# A nanobody against the DRBM domain of ribonuclease 3

The nanobody covers a loop, the strands on either side of it and part of a neighbouring helix on its target, the double-stranded RNA-binding (DRBM) domain of *Nitrosomonas europaea* ribonuclease 3. This surface combines hydrophobic side chains, exposed backbone and arginines.

Target sequence: DSKTLLQEYLQSRKIALPEYSVLLAQGDPHAQVFHVECVIPGFGIRTRGEGTSRRRAEQEAARQAYELAIV

Starting nanobody: QVQLQESGGGLVQPGGSLRLSCAASGFTDIAIGMSWVRQAPGEGREWVSSIMWDDGSTYYADSVKGRFTIARDNVKNTLYLLMDSLKSDDTAVYYCAKLTYSTRSGRYRWYWGQGTQVTVSS

Backbone model:
Amino acid sequence: DSKTLLQEYLQSRKIALPEYSVLLAQGDPHAQVFHVECVIPGFGIRTRGEGTSRRRAEQEAARQAYELAIV
Amino acid sequence: QVQLQESGGGLVQPGGSLRLSCAASGFTDIAIGMSWVRQAPGEGREWVSSIMWDDGSTYYADSVKGRFTIARDNVKNTLYLLMDSLKSDDTAVYYCAKLTYSTRSGRYRWYWGQGTQVTVSS
């Protein structure tokens, strides 16, 4: 998955691992949308992802961050 | 139209200093951060330093830590890299890069300058 792929890439380049934070969760308790932030400090990368769970939101943020990191 | 233009490169002796500048113009999207990346002949790109735009936090590759300083001037929209104690290993083309986010498209994007050559030779 994207979080694992990003972690492996950063480890191979000896760059600090990503930091994930929940920015907010919106909606009814049974139908929330999570907003998560992924930060790669060593590359100056910050992305945000949304999903119906914290895990899905983290995967989307990580996917975007990975695409930016390998450029 | 957006532009990043590096300047300040040149030929210096080992132990010397240079200040690189990167002038940014035409940007209207949200600035996420800016970075210096270098590429020596026949090698891949190497990240050098970054600054996060929201809080000004700075980061350095181990190979340059203690010798290089990244700084910004928000009034002039200019990013700097102050390079001290230069070594032959620092010889490379240095690129300025800016990461933006568009609220209109929801997309993140890197913009790159053309690069400035730094040569450290005795």

Numbering is sequential along each chain and follows no antibody scheme. Each mutant is made from, and compared with, the parent, meaning the best design so far. All structures and outcomes here are computed from models of the interface, and none is measured.

## L99->V/W110->G

In the binder's CDR3, L99 lies against target I45 and L68, while W110 contacts target I45 and V71 and hydrogen-bonds to the backbone of L68. Shrinking both is predicted to be severely damaging. The mutant has no reliable pose, probably because too much hydrophobic surface is removed, though the share of each substitution is unknown.

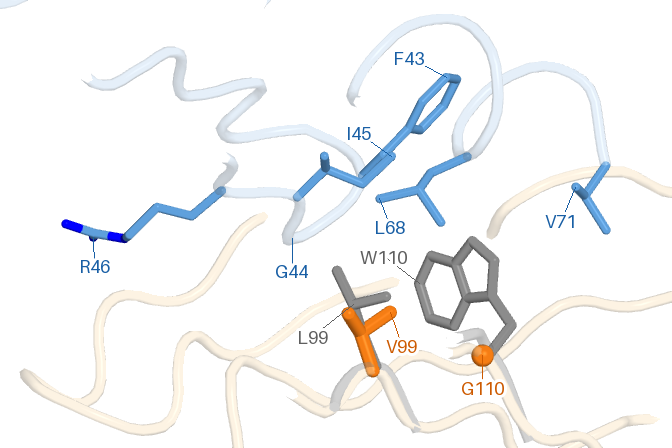
L99->V/W110->G laid onto the parent's pose, with old side chains in gray, new ones in orange and target residues, including I45, L68 and V71, in blue. Only one of the repeated predictions is pictured each time, with dashes for its possible hydrogen bonds; the text counts only contacts that most of the models share.

## M52->Y/Y108->L

Binder M52, in CDR2, rests on target G44. Binder Y108, in CDR3, touches target T47, Q64 and L68 and hydrogen-bonds to the backbone of R48. This mutant is predicted to bind far worse, and its placement is uncertain. Leucine lacks tyrosine's ring and hydroxyl, a plausible cause, but the new tyrosine at 52 may also fit poorly.

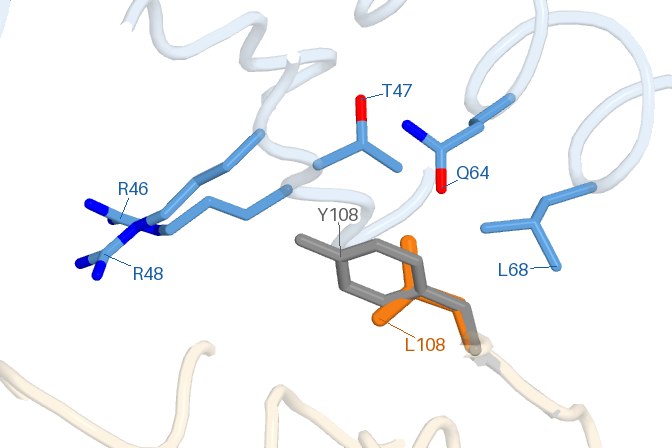
Y108->L laid onto the parent's pose, beside target T47, R48, Q64 and L68.

## W110->F

Binder W110, which sits by target I45, L68 and V71, changes alone to a smaller aromatic residue. The prediction is much worse binding, with no dependable pose. Aromatic character is apparently insufficient here: phenylalanine covers less surface and has no ring NH to offer a backbone carbonyl.

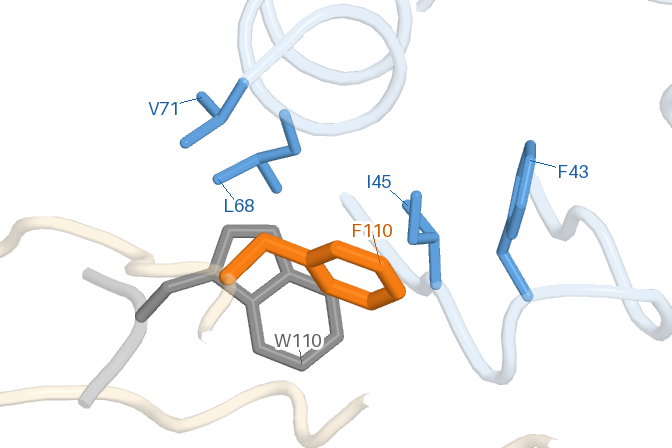
W110->F with target F43, I45, L68 and V71.

## Y108->H

Histidine replaces binder Y108, which spans from the target strand at T47 and R48 to the helix at Q64 and L68. The substitution is predicted to be strongly damaging, and no trustworthy complex emerges. Histidine has a ring and can hydrogen-bond, but it may be too short and polar to bridge these elements.

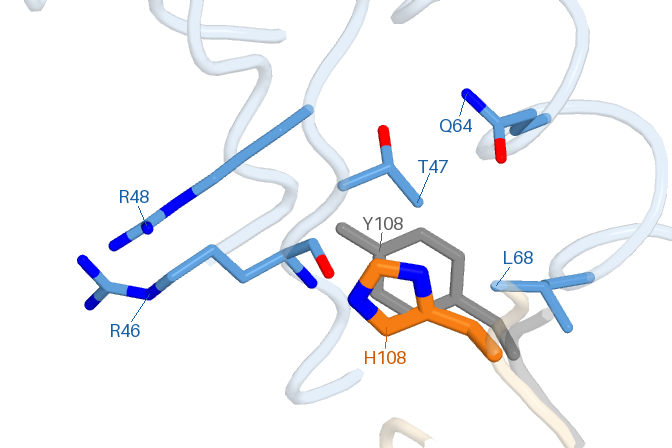
Y108->H superimposed on the parent's pose, near target T47, R48, Q64 and L68.

## L99->R

Binder L99, in contact with target I45 and L68, becomes arginine. The mutant is predicted to bind far worse and cannot be placed with confidence. A long, charged side chain probably pays heavily for losing water in this nonpolar patch.

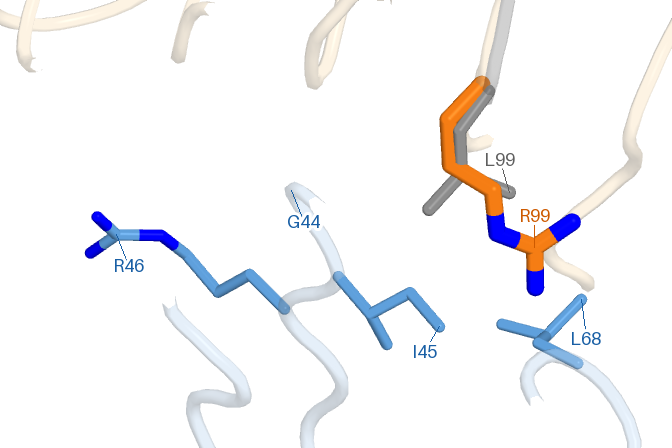
L99->R laid onto the parent's pose, with target G44, I45, R46 and L68.

## M52->N/W110->Q

Polar amides replace binder M52, over target G44, and binder W110, beside target I45, L68 and V71. Together they are predicted to be highly damaging, leaving no clear pose. Both sites lose hydrophobic bulk, and the earlier W110->F result suggests that losing the tryptophan could be enough.

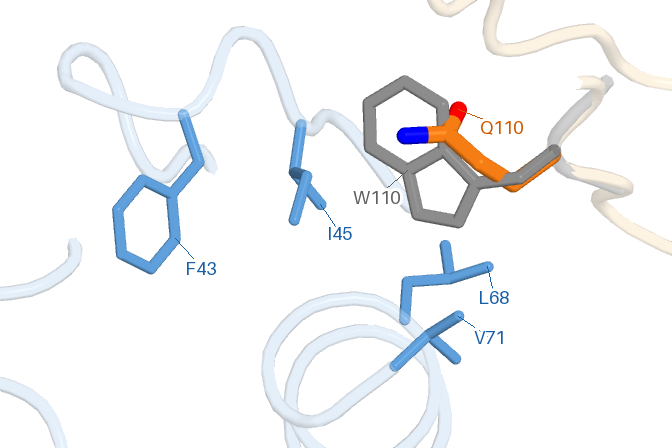
W110->Q superimposed on the parent's pose, with target F43, I45, L68 and V71.

## D54->P/W110->Y

Binder D54, in CDR2, forms a salt bridge with target R46, and binder W110 meets target I45, L68 and V71. Predicted binding is much worse for this pair, and the model gives no credible contacts. Proline removes the charge and constrains the loop, while tyrosine differs from tryptophan in shape and donor position. Either could be responsible.

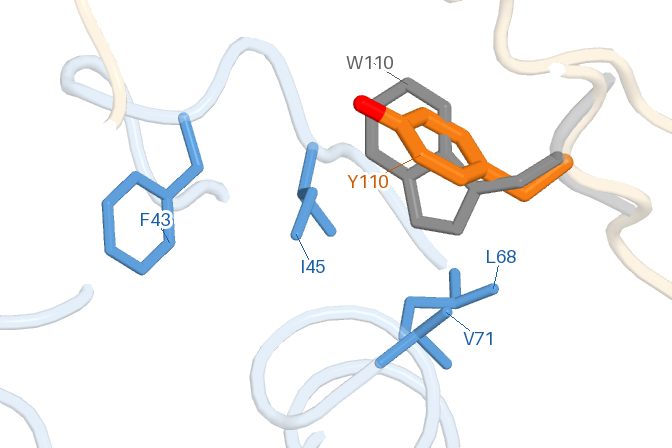
W110->Y laid onto the parent's pose, near target F43, I45, L68 and V71.

## Y59->V/Y108->R

Binder Y59, in CDR2, leans on target P41, while binder Y108 lies across target T47, Q64 and L68. Replacing both tyrosines is predicted to be severely damaging. The binding mode is unresolved, but a reasonable inference is that valine offers the proline too little surface, that flexible arginine cannot stand in for a ring, or both.

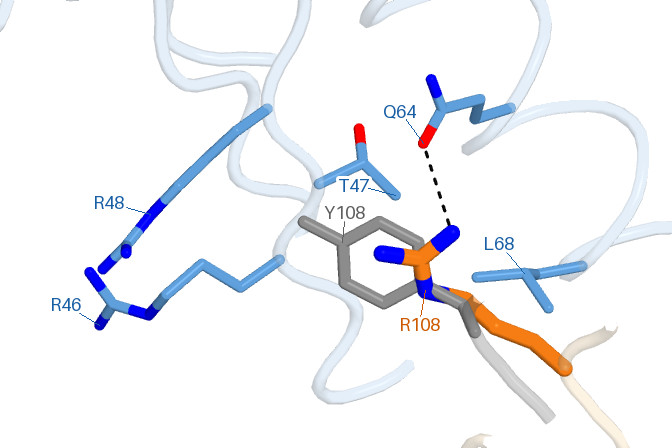
Y108->R with target T47, R48, Q64 and L68.

## S35->T/Y108->F

Both binder residues hydrogen-bond to the target backbone, S35 of CDR1 at F43 and Y108 at R48. The mutant adds a methyl group to the first and removes a hydroxyl from the second. It is predicted to bind far worse, without a reliable pose. Crowding at 35 or a lost hydrogen bond at 108 could account for this.

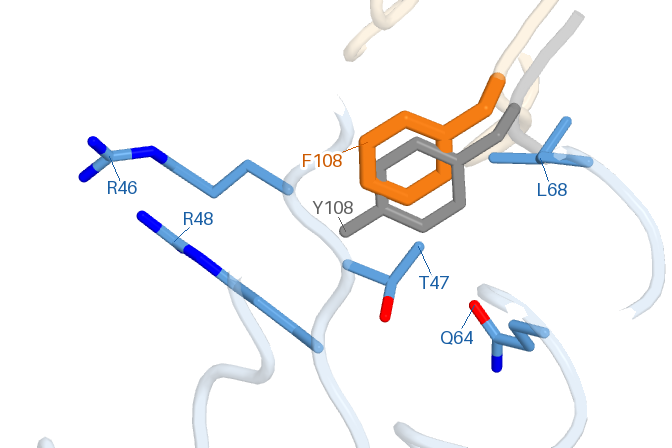
Y108->F in the double mutant, with target T47, R48, Q64 and L68.

## Y108->F

Here binder Y108 changes alone, keeping the ring that meets target T47, Q64 and L68. The substitution is predicted to be strongly damaging, and the pose is again uncertain. Only the hydroxyl is missing, so its bond to the backbone of target R48 probably matters greatly. This substitution could explain the preceding result by itself, leaving the effect of S35->T unknown.

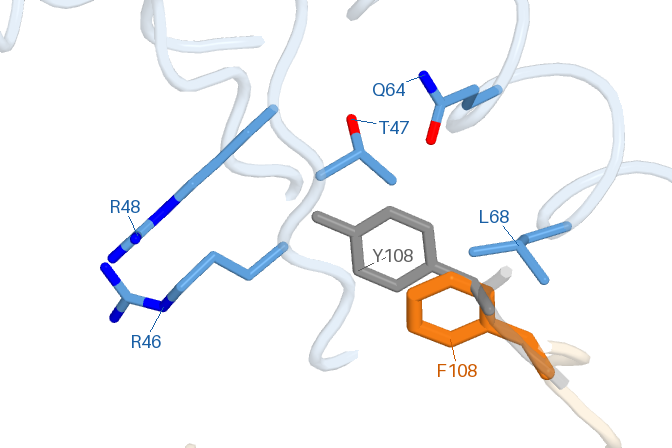
Y108->F alone, with target T47, R48, Q64 and L68.

## G33->P

Binder G33, in CDR1, only grazes target G44. With proline there, the nanobody is predicted to bind much worse and has no well-defined placement. So faint a contact does not explain the loss, and proline may instead distort the binder's backbone or crowd the target's.

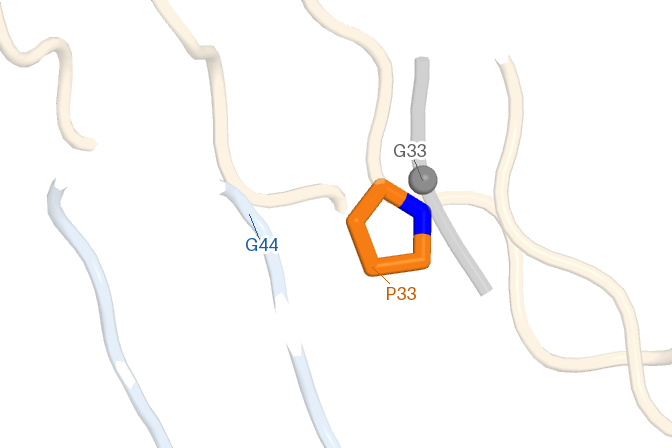
G33->P beside target G44.

## M52->F

The parent is still the starting nanobody, whose M52 rests on target G44. With phenylalanine at this position, it is predicted to bind far better, and this mutant becomes the parent.

The new ring contacts target V39, G44, I45 and R46. Glycine leaves the target backbone exposed, and a flat, nonpolar ring probably covers that area more fully than methionine does. Elsewhere, binder R45 gains a hydrogen bond to the backbone of target V71, binder D55 forms a salt bridge with target R46, and binder Y59 reaches target G42. Binder L99 loses touch with target I45, so the whole interface may settle a little differently.

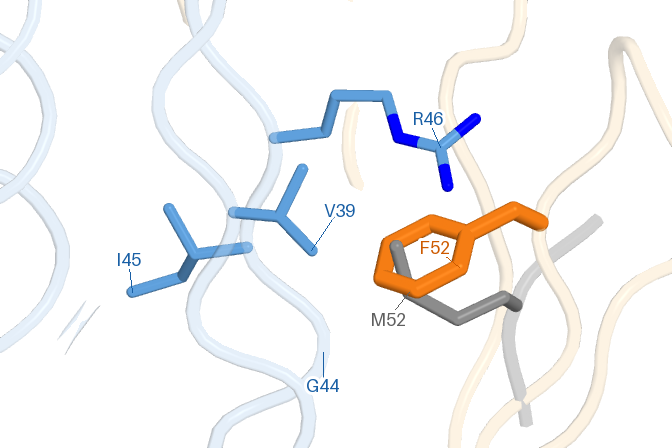
M52->F with target V39, G44, I45 and R46.

## Y108->N

In the parent carrying F52, binder Y108 still touches target T47, Q64 and L68 and bonds to the backbone of R48. Asparagine is predicted to be highly damaging.

Binder N108 stays against target T47 and L68 and hydrogen-bonds to Q64, but the bond to R48 is gone. The recently gained contacts of binder R45, D55 and Y59 also disappear. The shorter side chain seems unable to hold the parent's arrangement, even with a hydrogen bond of its own.

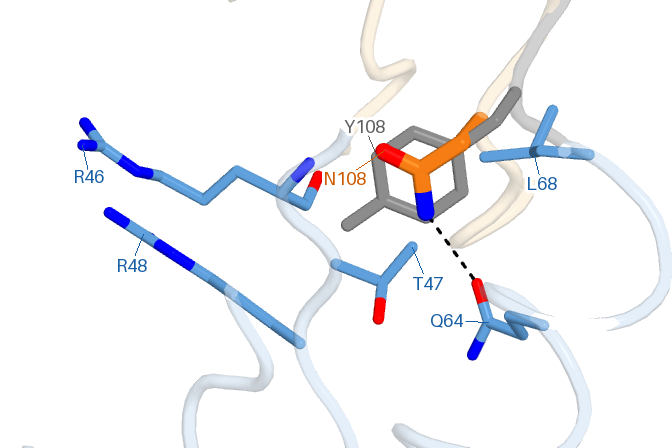
Y108->N with target T47, R48, Q64 and L68.

## Y59->H/Y108->K

Binder Y59 now covers target P41 and G42, and binder Y108 bridges the target strand and helix. This mutant is predicted to bind far worse, with no convincing pose. The other results at 108 make lysine the likelier cause, although the histidine is not tested separately.

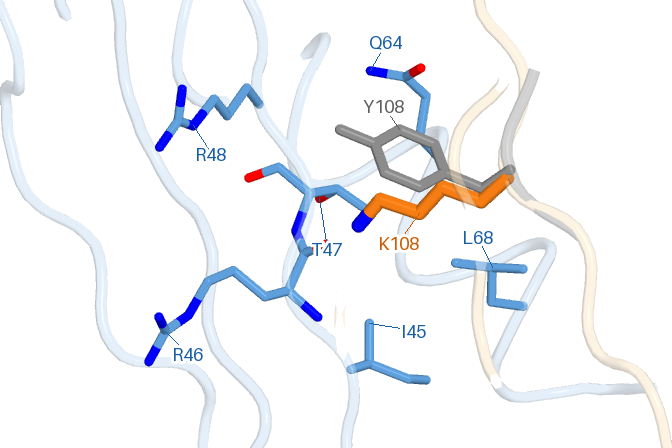
Y108->K laid onto the parent's pose, near target T47, R48, Q64 and L68.

## I32->T/S35->G

In CDR1, binder I32 lies along target R46, while S35 in this parent only brushes target F43 and G44. The pair of substitutions is predicted to be severely damaging. Neither new residue keeps a consistent target contact, and the salt bridge from binder D54 to target R46 is lost. Isoleucine may help position that arginine, though glycine at 35 could also loosen the binder.

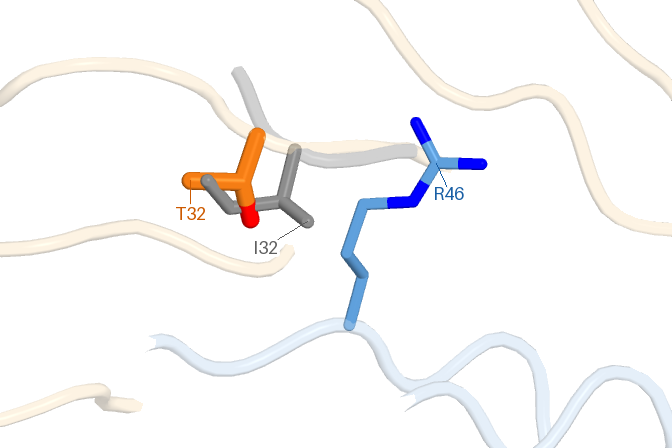
I32->T beside target R46.

## G33->S/D54->E

Binder G33 has no persistent target contact in this parent. Binder D54 pairs with target R46 but also sits near the like charge of target E37. The substitutions are predicted to be advantageous, and both are carried forward with F52 in the new parent.

Binder S33 hydrogen-bonds to the backbone of target G44. Binder E54 forms a salt bridge with target R48, leaving R46 paired with binder D55, and binder F52 adds a contact with target P41. Glutamate's extra length may let the binder's acids engage separate arginines while easing repulsion from target E37. Either substitution, or both, could supply the gain.

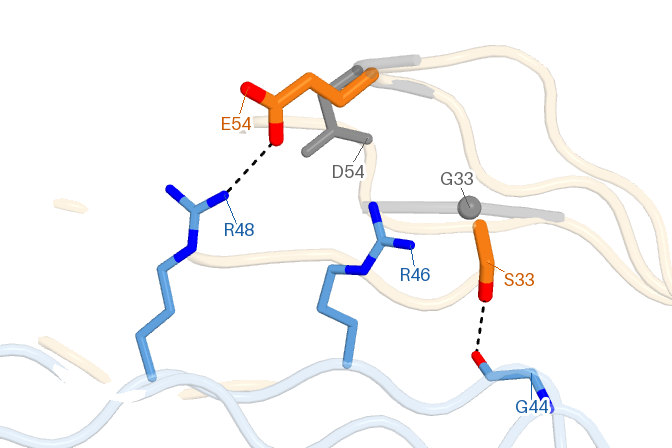
G33->S/D54->E with target G44, R46 and R48.

## Y108->N alongside S33, F52 and E54

Binder Y108 has the same partners in this parent: target T47, Q64, L68 and the backbone of R48. The asparagine mutant is again predicted to bind far worse.

Binder N108 touches only target L68. Binder W47 and S50 gain hydrogen bonds to the target backbone at G42 and G44, respectively, but binder D55 loses target R46 and binder Y59 loses target G42. The changes in CDR1 and CDR2 apparently do not make up for the tyrosine.

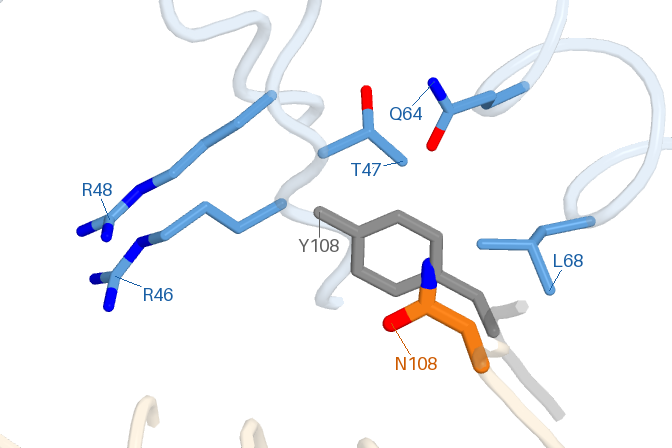
Y108->N near target R46, T47, R48, Q64 and L68.

## What this target wants from a binder

The best design overall is G33->S/M52->F/D54->E. It is predicted to bind far better than the starting nanobody, and its interface is modelled with confidence.

Final nanobody: QVQLQESGGGLVQPGGSLRLSCAASGFTDIAISMSWVRQAPGEGREWVSSIFWEDGSTYYADSVKGRFTIARDNVKNTLYLLMDSLKSDDTAVYYCAKLTYSTRSGRYRWYWGQGTQVTVSS

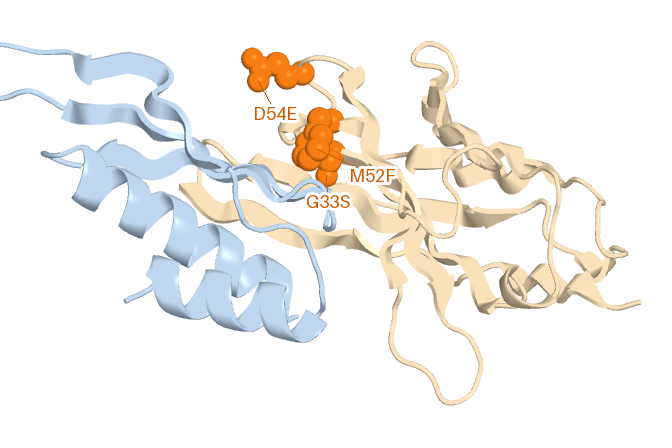
The final complex, with the target in pale blue, the binder in pale orange and the side chains of G33->S/M52->F/D54->E as orange spheres.

In CDR3, the predictions favor large aromatic residues that combine packing with a hydrogen bond to the target backbone. Binder Y108 does this at target T47, Q64, L68 and R48, and binder W110 at target I45 and L68. Even phenylalanine is predicted to be strongly damaging at either position. Nearby, binder position 99 is best left as a nonpolar leucine against target L68.

Over target G44, the predictions favor phenylalanine at binder position 52, the only gain traced to a single substitution. Binder W47 and Y59 cover the adjoining target loop from P41 to F43, although their individual importance is untested. The target's arginines appear to suit acidic partners, with binder E54 at R48 and binder D55 at R46, where binder I32 also lies. Serine at binder position 33 bonds to the target backbone and is favored in combination with E54.

The predictions argue against replacing binder Y108 or W110, putting arginine at 99 or proline at 33, and trimming I32 and S35 together.